Interviewer: A phenylalanine, with a tryptophan nearby, stands out in a loop of our target, a phage head-tail connector protein from Eubacteriales.

The target sequence is MDNLERLKLRTNEPDEAILEDCLESAKAAIMARRYPFQEWPEELESRYLDLQFRVALAIYNKQGGEFETAHTENGVSRSYGSEGIPQELLLEITPMGKVTN

The starting binder, a 118-residue nanobody, is QVQLQESGGGLVQAGGSLRLSCAASGTSISLSISGWYRQAPGKEREFVATIYIGGLTDYADSVKGRFTISRDNAKNTVYLQMNSLKPEDTAVYYCAVADVERRGVAYWGQGTQVTVSS

Computed backbone of the complex, before any changes:
């Protein structure tokens, strides 16, 4: 079962675009911690796919109290801000050890 | 155009402290991921610390408990407080700011030298 289908079952959200946005935000949050100040690969490592679902669900639940019309302007800050993402989820990510120029 | 200016480096004895500053222009630190890297002669540049947009932080194991990254959004400046300095901390320290739309590609400062004598 892919992460979009997992989110549809857990949230009852009828708008798939909202769920896809949460998944992209979760992907960005994971990539930023996994590859600090490095060019990201195109795809998440398979070991982080379940984490992506759990982070996306946390992001979605945080958004439940906000108006969606301001969502796009703040999307980047929410994705990287870690607000509403439990710290224990972020600790599952092992940052890459060094940066190449 | 993004510009990052580091300052606060210098010569200090082991056990001492320094505070590095990175003043940014052309980007907002409050909307960016910021961090510090260092490079000793003959070595590859290595991670020191990151501060995320929401204020969470990460540190290299070698500096945890001794270094603290922080920022002042009103001054658009990120800081690295370095305590209990060791000769192994000797390096050029670089500020980095990540552009999310470029998939984490960083803008880098010119670097500031930190030298810790025994």
């Amino acid at each position: 079962m892919d992460n979009l289908e997992r989110l549809k079952l857990r949230t009852n959200e009828p708008d798939e675009a909202i769920l896809e946005d949460c998944l992209e935000s979760a992907k960005a949050a994971i990539m930023a911690r996994r590859y600090p100040f490095q060019e990201w690969p195109e795809e998440l490592e398979s070991r982080y796919l379940d984490l992506q679902f759990r982070v996306a669900l946390a992001i979605y639940n945080k958004q439940g109290g906000e108006f969606e019309t301001a969502h796009t302007e703040n999307g980047v800050s929410r994705s990287y801000g870690s607000e509403g993402i439990p710290q224990e989820l972020l600790l599952e990510i092992t940052p890459m050890g060094k940066v190449t120029n | 155009q993004v510009q990052l200016q580091e300052s606060g480096g210098g010569l200090v004895q082991a056990g001492g402290s320094l505070r590095l500053s990175c003043a940014a222009s052309g980007t907002s630190i409050s909307l960016s991921i910021s961090g510090w890297y260092r490079q000793a002669p003959g070595k590859e540049r290595e991670f020191v610390a990151t501060i995320y947009i929401g204020g969470l932080t990460d540190y290299a194991d070698s500096v945890k408990g001794r270094f603290t990254i922080s920022r002042d959004n009103a001054k658009n400046t990120v800081y690295l407080q370095m305590n209990s300095l060791k000769p192994e901390d000797t390096a050029v320290y670089y500020c980095a700011v990540a552009d999310v739309e470029r998939r984490g590609v960083a803008y880098w400062g010119q670097g500031t030298q930190v030298t810790v004598s025994s």

What do we know about the pair?

Designer: Nothing here is measured: structures and outcomes alike are computed predictions. The starting nanobody has no reliable placement on the target. Residues are numbered sequentially along each chain, not by an antibody convention.

Interviewer: Would I33S+S34T tighten or loosen the grip on the target?

Designer: Loosen it, by prediction. These CDR1 mutations replace a hydrophobic isoleucine with serine and add a methyl group next door. Neither version docks convincingly, so contacts can't explain the loss. The start remains our working design.

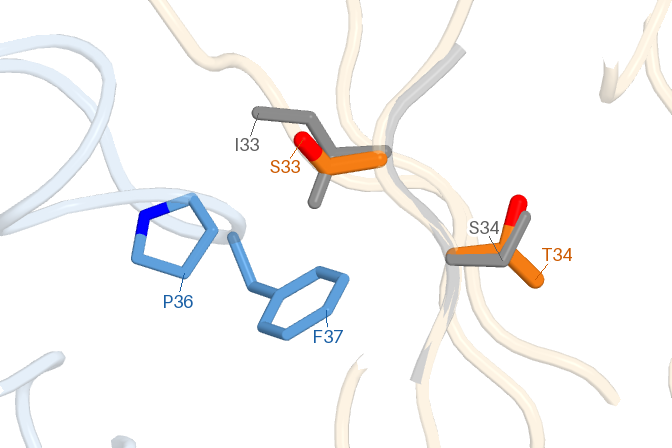
I33S+S34T near target Pro36 and Phe37, with the old binder laid onto the new pose, old side chains gray, new ones orange and target residues blue. The close-ups each come from a single predicted structure, whose polar contacts are dashed; the description keeps to bonds found in a majority of the models.

Interviewer: Would you expect A96V+V97N to loosen this binder's hold?

Designer: No, the predicted hold tightens, and both mutations carry forward. A credible pose appears, with CDR3's Val96 against target Phe37 and Asn97 just grazing that ring. Valine offers an aromatic ring more nonpolar surface than alanine does, which may help, though this variant can't separate the two mutations.

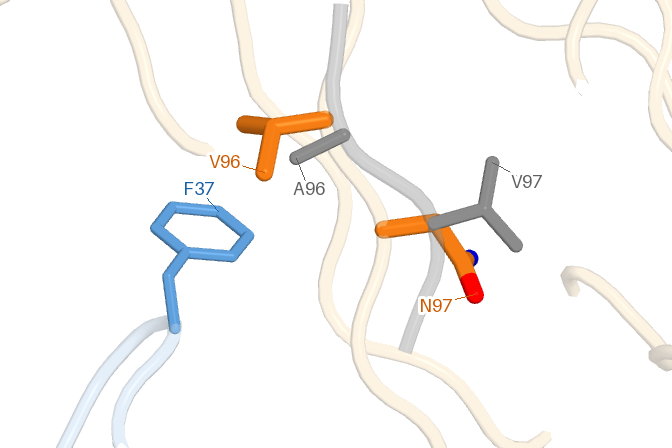
A96V+V97N beside target Phe37.

Interviewer: Does I33T+Y52R sacrifice binding strength?

Designer: Yes, a great deal of predicted strength. In the working design, Ile33 rests on target Ala32, Pro36 and Phe37, and Tyr52 lies against target Arg33. The variant has no dependable pose. Threonine may be too polar for that patch, and the new arginine may repel the target's.

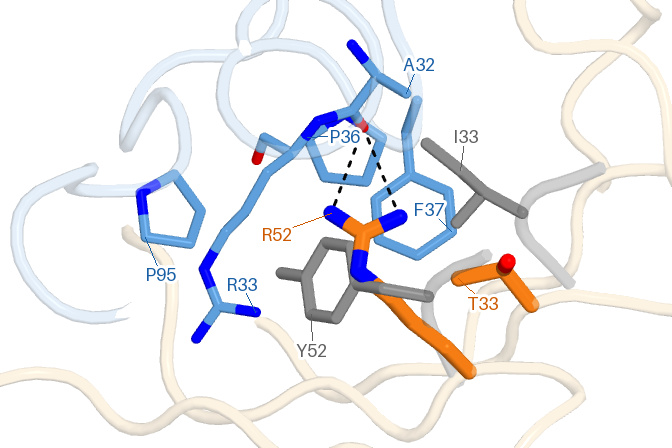
I33T+Y52R with target Ala32, Arg33, Pro36 and Phe37.

Interviewer: Say we put I33V+I53P into the binder. Gain, loss, or no real change?

Designer: A predicted gain, and both join the working design. Binder Val33 keeps target Ala32 and Phe37 but gives up Pro36. In CDR2, Ile53 sits against target Gly81, whereas Pro53 only brushes Gly81 and Ser82. Lighter contact doesn't explain a gain; perhaps proline steadies the loop.

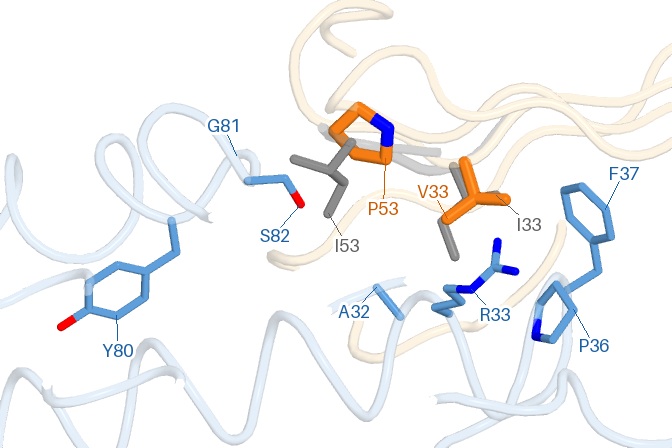
I33V+I53P with target Ala32, Pro36, Phe37, Gly81 and Ser82.

Interviewer: Quick check on G104F+V105K: gain, loss, or wash?

Designer: A large predicted loss. Binder Gly104 shares a backbone hydrogen bond with target Gln38, and Val105 leans on target Glu39; neither replacement keeps a steady contact. The pose shifts, bringing binder Phe47 to target Gly97 and bonding binder Tyr52 to target Arg33's backbone. Meanwhile, binder Val33 leaves target Ala32, and target Trp40 loses its packing with Val100 and its backbone bond with Arg103, both in CDR3.

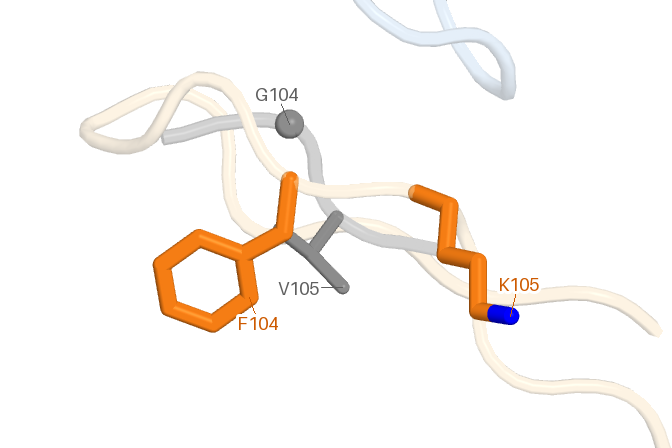
G104F+V105K, with the old binder laid onto the new pose and no target residue close enough to draw.

Interviewer: Would P53H+G104I tighten or loosen the grip?

Designer: Loosen it sharply, the model says. Binder Pro53's light touch on target Gly81 and Ser82 and Gly104's bond to target Gln38 give way to an uncertain placement. Both replacements are bulkier, and either could be responsible.

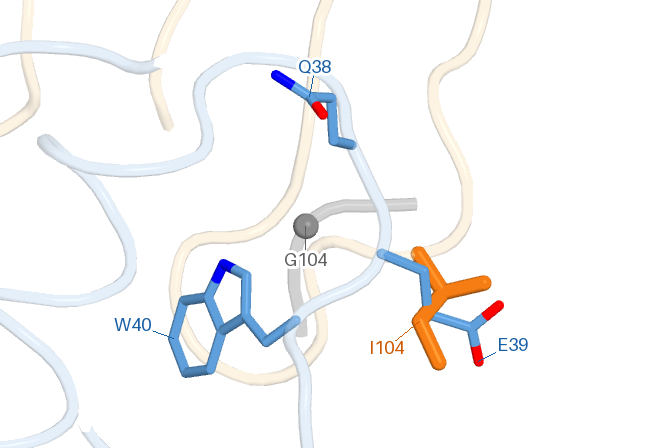
G104I near target Gln38, Glu39 and Trp40, with the variant laid onto the earlier pose.

Interviewer: Would you expect G35P+Y52L to loosen the hold?

Designer: No, the predicted hold is about the same, but in a different pose. Binder Gly35 skims target Phe37, while Pro35 meets target Ala32 and Trp40. Binder position 52 trades target Arg33 for Ala29, Ile59 and Ile85, plausible company for a leucine. With no clear advantage, the working design stays.

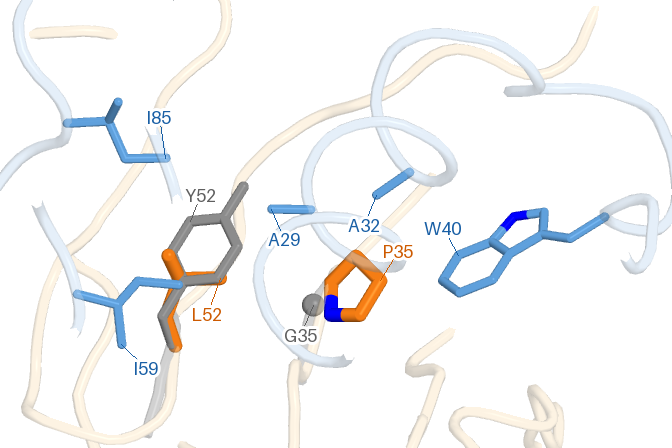
G35P+Y52L with target Ala29, Ala32, Trp40, Ile59 and Ile85, the old binder laid onto the new pose.

Interviewer: Does V96W+N97W sacrifice binding strength?

Designer: Yes, predicted strength falls steeply. Binder Val96 presses on target Phe37 with Asn97 at its fringe, but with two tryptophans no trustworthy pose remains. Aromatic rings often pair well, yet these may simply be too big.

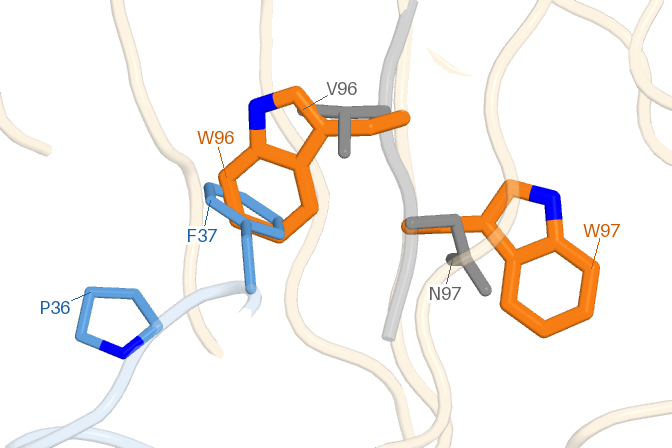
V96W+N97W near target Pro36 and Phe37, with the variant laid onto the earlier pose.

Interviewer: Say we introduce Y52I+G104S. Gain, loss, or no real change?

Designer: A heavy computed loss, with no settled pose. The mutations alter both the binder's ring against target Arg33 and its glycine bonded to target Gln38. Isoleucine lacks a flat face for arginine, and serine limits backbone freedom, so either might hurt.

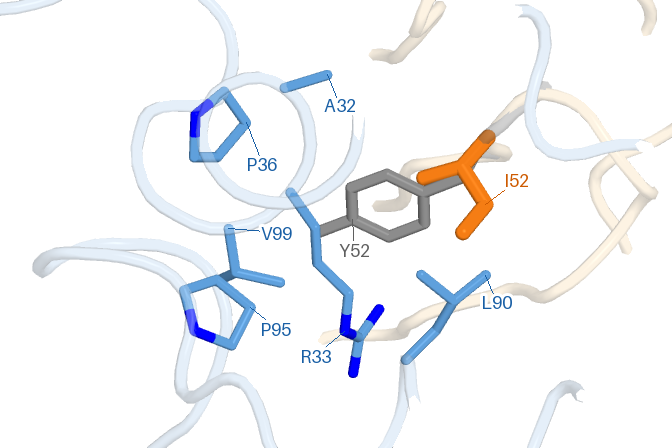
Y52I near target Ala32, Arg33, Pro36 and Leu90, with the variant laid onto the earlier pose.

Interviewer: Quick check on R103G: gain, loss, or wash?

Designer: Loss, as modelled. Binder Arg103 lies along target Trp40, pairs backbones with it, and hydrogen-bonds to the backbone of target Pro41. Glycine retains only a faint touch on the tryptophan. The long side chain probably helps anchor CDR3, and glycine may also make the loop floppier.

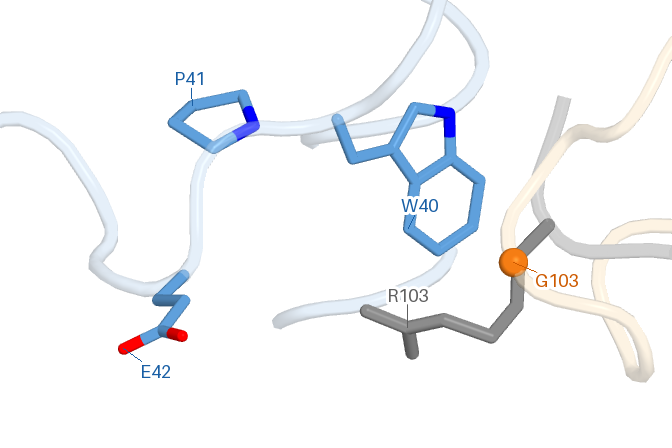
R103G with target Trp40, Pro41 and Glu42.

Interviewer: Would G54D+G55A tighten or loosen the grip?

Designer: Loosen it, in the prediction. Binder Gly54 grazes target Gly81, Ser82 and Gln87, and Gly55 grazes that glutamine too. Asp54 settles against target Ser82 and Leu90, while Ala55 has no lasting partner. Binder Val33 gains target Pro36, but binder Leu56 loses target Arg33. Placing a charge beside leucine may be costly, or this turn may need glycine's flexibility.

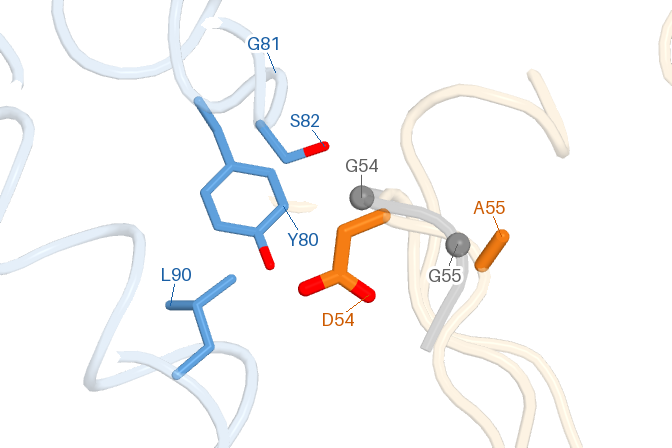
G54D+G55A with target Tyr80, Gly81, Ser82 and Leu90.

Interviewer: Would you expect V33I+V96A to loosen the hold?

Designer: Yes, the modelled hold loosens. Both reversions keep their partners: target Ala32 and Phe37 for binder position 33, and Phe37 for position 96. Farther off, binder Leu56 loses target Leu91. The two valines may seat the nanobody better, though their local contacts don't show how.

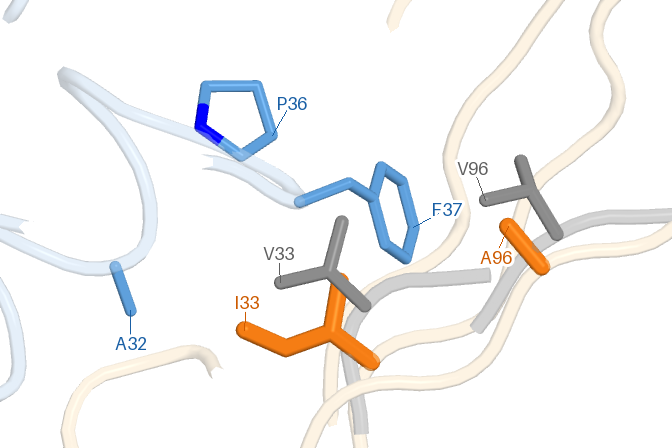
V33I+V96A with target Ala32, Pro36 and Phe37.

Interviewer: Does G104I alone sacrifice binding strength?

Designer: Yes, the predicted sacrifice is large. Replacing the glycine whose backbone bonds to target Gln38 is enough to leave the whole pose in doubt. I infer that this spot has little room, or needs a backbone shape that branched isoleucine resists.

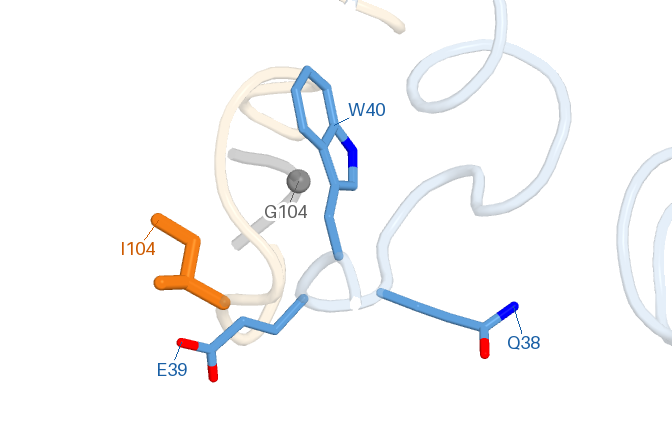
G104I beside target Gln38, Glu39 and Trp40, with the variant laid onto the earlier pose.

Interviewer: Say we build in G54S+V96Q. Gain, loss, or no real change?

Designer: A large expected loss, and no convincing placement. Polar glutamine replaces the valine against target Phe37, while serine replaces the glycine skimming target Gly81, Ser82 and Gln87. Poorer hydrophobic packing and a strained turn are both possible.

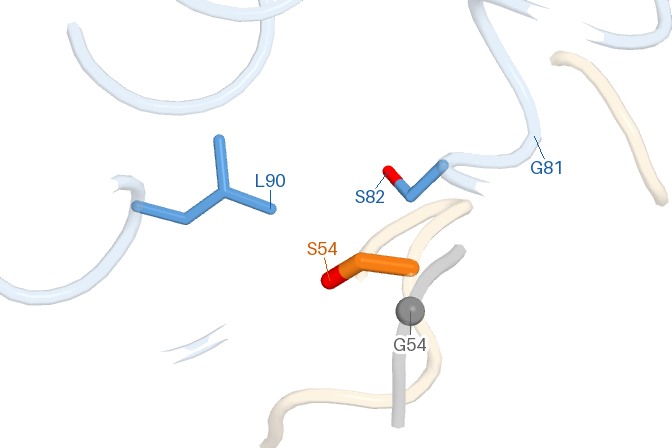
G54S with target Gly81, Ser82 and Leu90.

Interviewer: Quick check on P53H+N97I: gain, loss, or wash?

Designer: A predicted loss. Binder His53 reaches target Glu83, where proline only brushes Gly81 and Ser82. Binder Ile97, like asparagine, hardly meets target Phe37. However, binder Val33 loses target Ala32, so the new contact may come at the expense of the fit elsewhere.

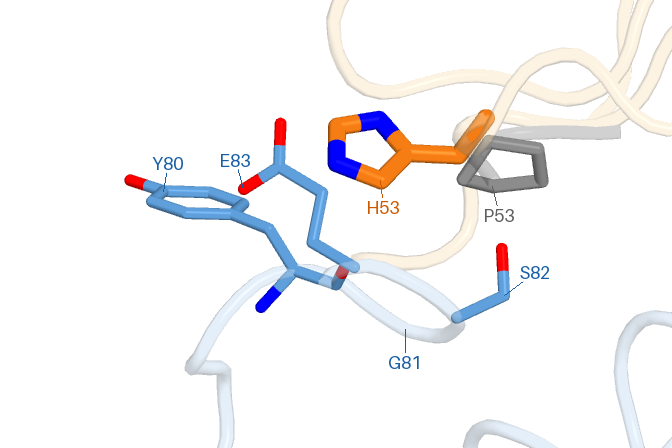
P53H with target Tyr80, Gly81, Ser82 and Glu83.

Interviewer: Would S30R+E101P tighten or loosen the grip?

Designer: Tighten it, by prediction, and both carry forward. Neither old residue has a steady partner. Now binder Arg30 forms a salt bridge with target Glu83, and binder Pro101 rests on target Tyr80. Opposite charges attract, and proline sits well on aromatic faces, so either or both could contribute.

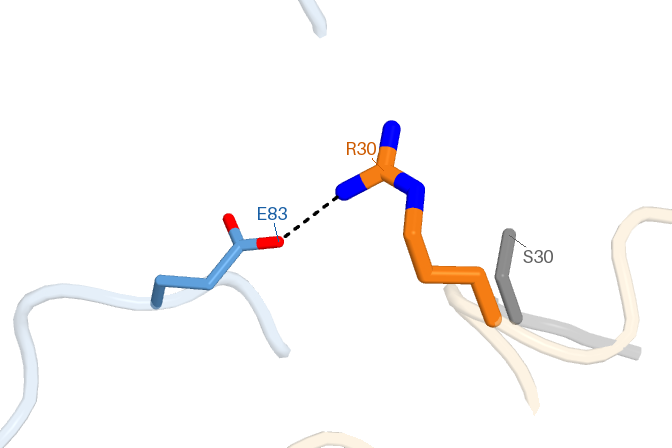
S30R beside target Glu83.

Interviewer: Would you expect G104N+A106V to loosen the hold?

Designer: Yes, the computed hold loosens greatly. In place of glycine's backbone bond, binder Asn104 bonds to the backbones of target Tyr35 and Gln38 and meets Trp40. Binder position 106 keeps target Phe37, and Val100 swaps target Ala28 for Ala32. But binder Arg103 loses its backbone bond with target Trp40, and Val105 loses target Glu39. The added bulk may unseat CDR3 despite the new contacts.

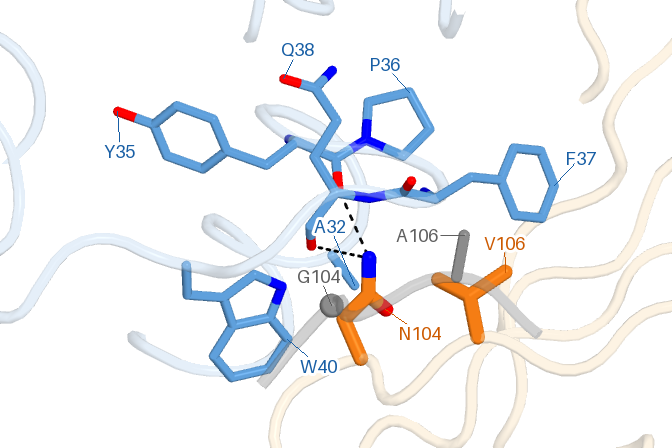
G104N+A106V with target Tyr35, Phe37, Gln38 and Trp40.

Interviewer: Does N97V sacrifice binding strength?

Designer: No, predicted strength improves, so the original valine returns to the working design. It only grazes target Phe37, as asparagine does, suggesting an indirect effect. Binder Gly54 gains a backbone bond with target Gly81, Val100 gains target Ala32, and Arg103 forms a salt bridge with target Glu42. CDR3 gives up its backbone bonds to target Trp40 and Gln38 and its packing on Glu39, so those appear dispensable.

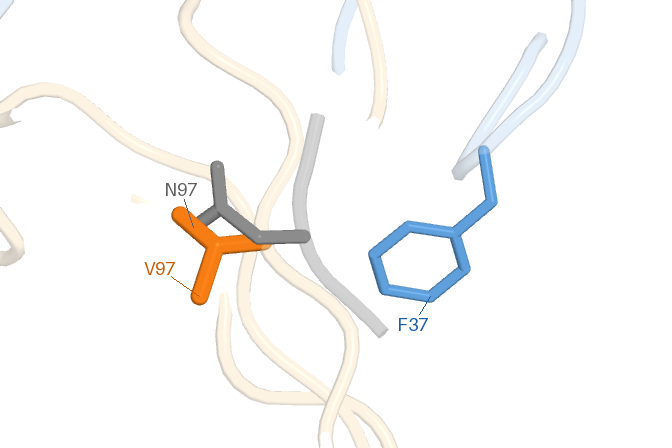
N97V beside target Phe37.

Interviewer: Say we engineer in R30H+G35S. Gain, loss, or no real change?

Designer: A large predicted loss, with no reliable pose. Histidine, shorter and mostly neutral, is a poor substitute for the arginine paired with target Glu83. Serine adds bulk where binder Gly35 skims target Phe37. Either could matter, and neither is kept.

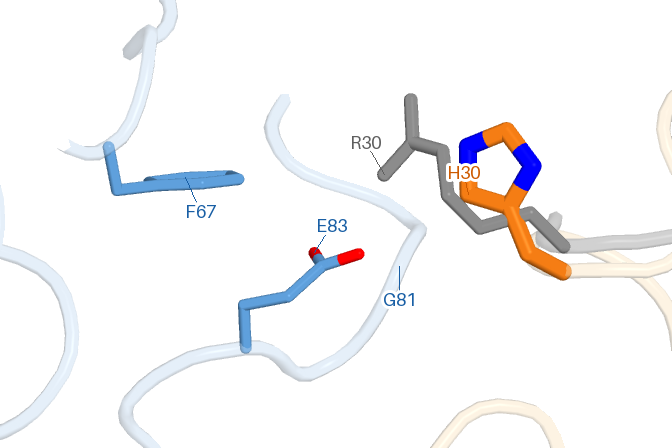
R30H near target Phe67, Gly81 and Glu83, with the variant laid onto the earlier pose.

Interviewer: Which design comes out best overall?

Designer: The one carrying S30R+I33V+I53P+A96V+E101P. It is predicted to bind far better than the start, with a confidently modelled interface.

Its sequence is QVQLQESGGGLVQAGGSLRLSCAASGTSIRLSVSGWYRQAPGKEREFVATIYPGGLTDYADSVKGRFTISRDNAKNTVYLQMNSLKPEDTAVYYCVVADVPRRGVAYWGQGTQVTVSS

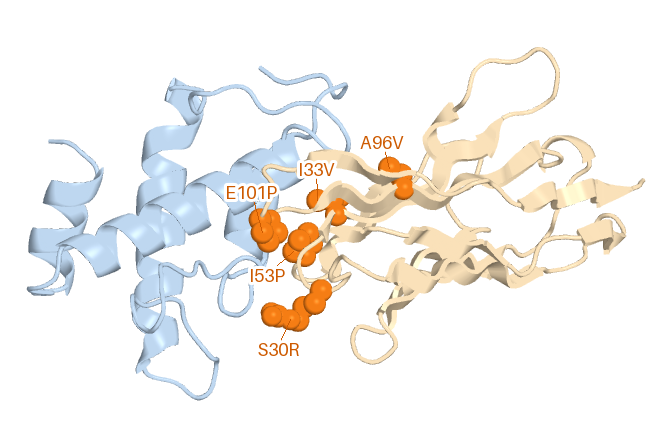
The whole final complex, with the target pale blue, the binder pale orange and side chains that differ from the start as orange spheres.

Interviewer: So what does this target want from a binder?

Designer: The predictions favor a largely nonpolar cradle for target Phe37, made of the binder's compact Val33, Thr50, Val96 and Ala98 plus its framework Tyr37. Beside them, valine does better than asparagine at position 97. Target Tyr80 takes the binder's hydrophobic Leu31, Val100 and Pro101, with Val100 also reaching target Ala28, Ala32 and Trp40.

In CDR2, they favor aromatic Tyr52 against target Ala32 and Arg33, a Pro53–Gly54 turn at target Gly81, and Leu56 against target Gln87, Leu90 and Leu91. Complementary charges complete the interface: binder Arg30 with target Glu83, binder Asp58 with target Arg33 and Lys98, and binder Arg103 with target Glu42, while also lying along Trp40.

They disfavor stripping the side chain from binder Arg103 or enlarging Gly104. Every variant replacing that glycine fares far worse, though only isoleucine appears alone. On the weaker evidence of paired mutations, they also argue against polar residues at binder positions 33 and 96, tryptophans at 96 and 97, and side chains at 54.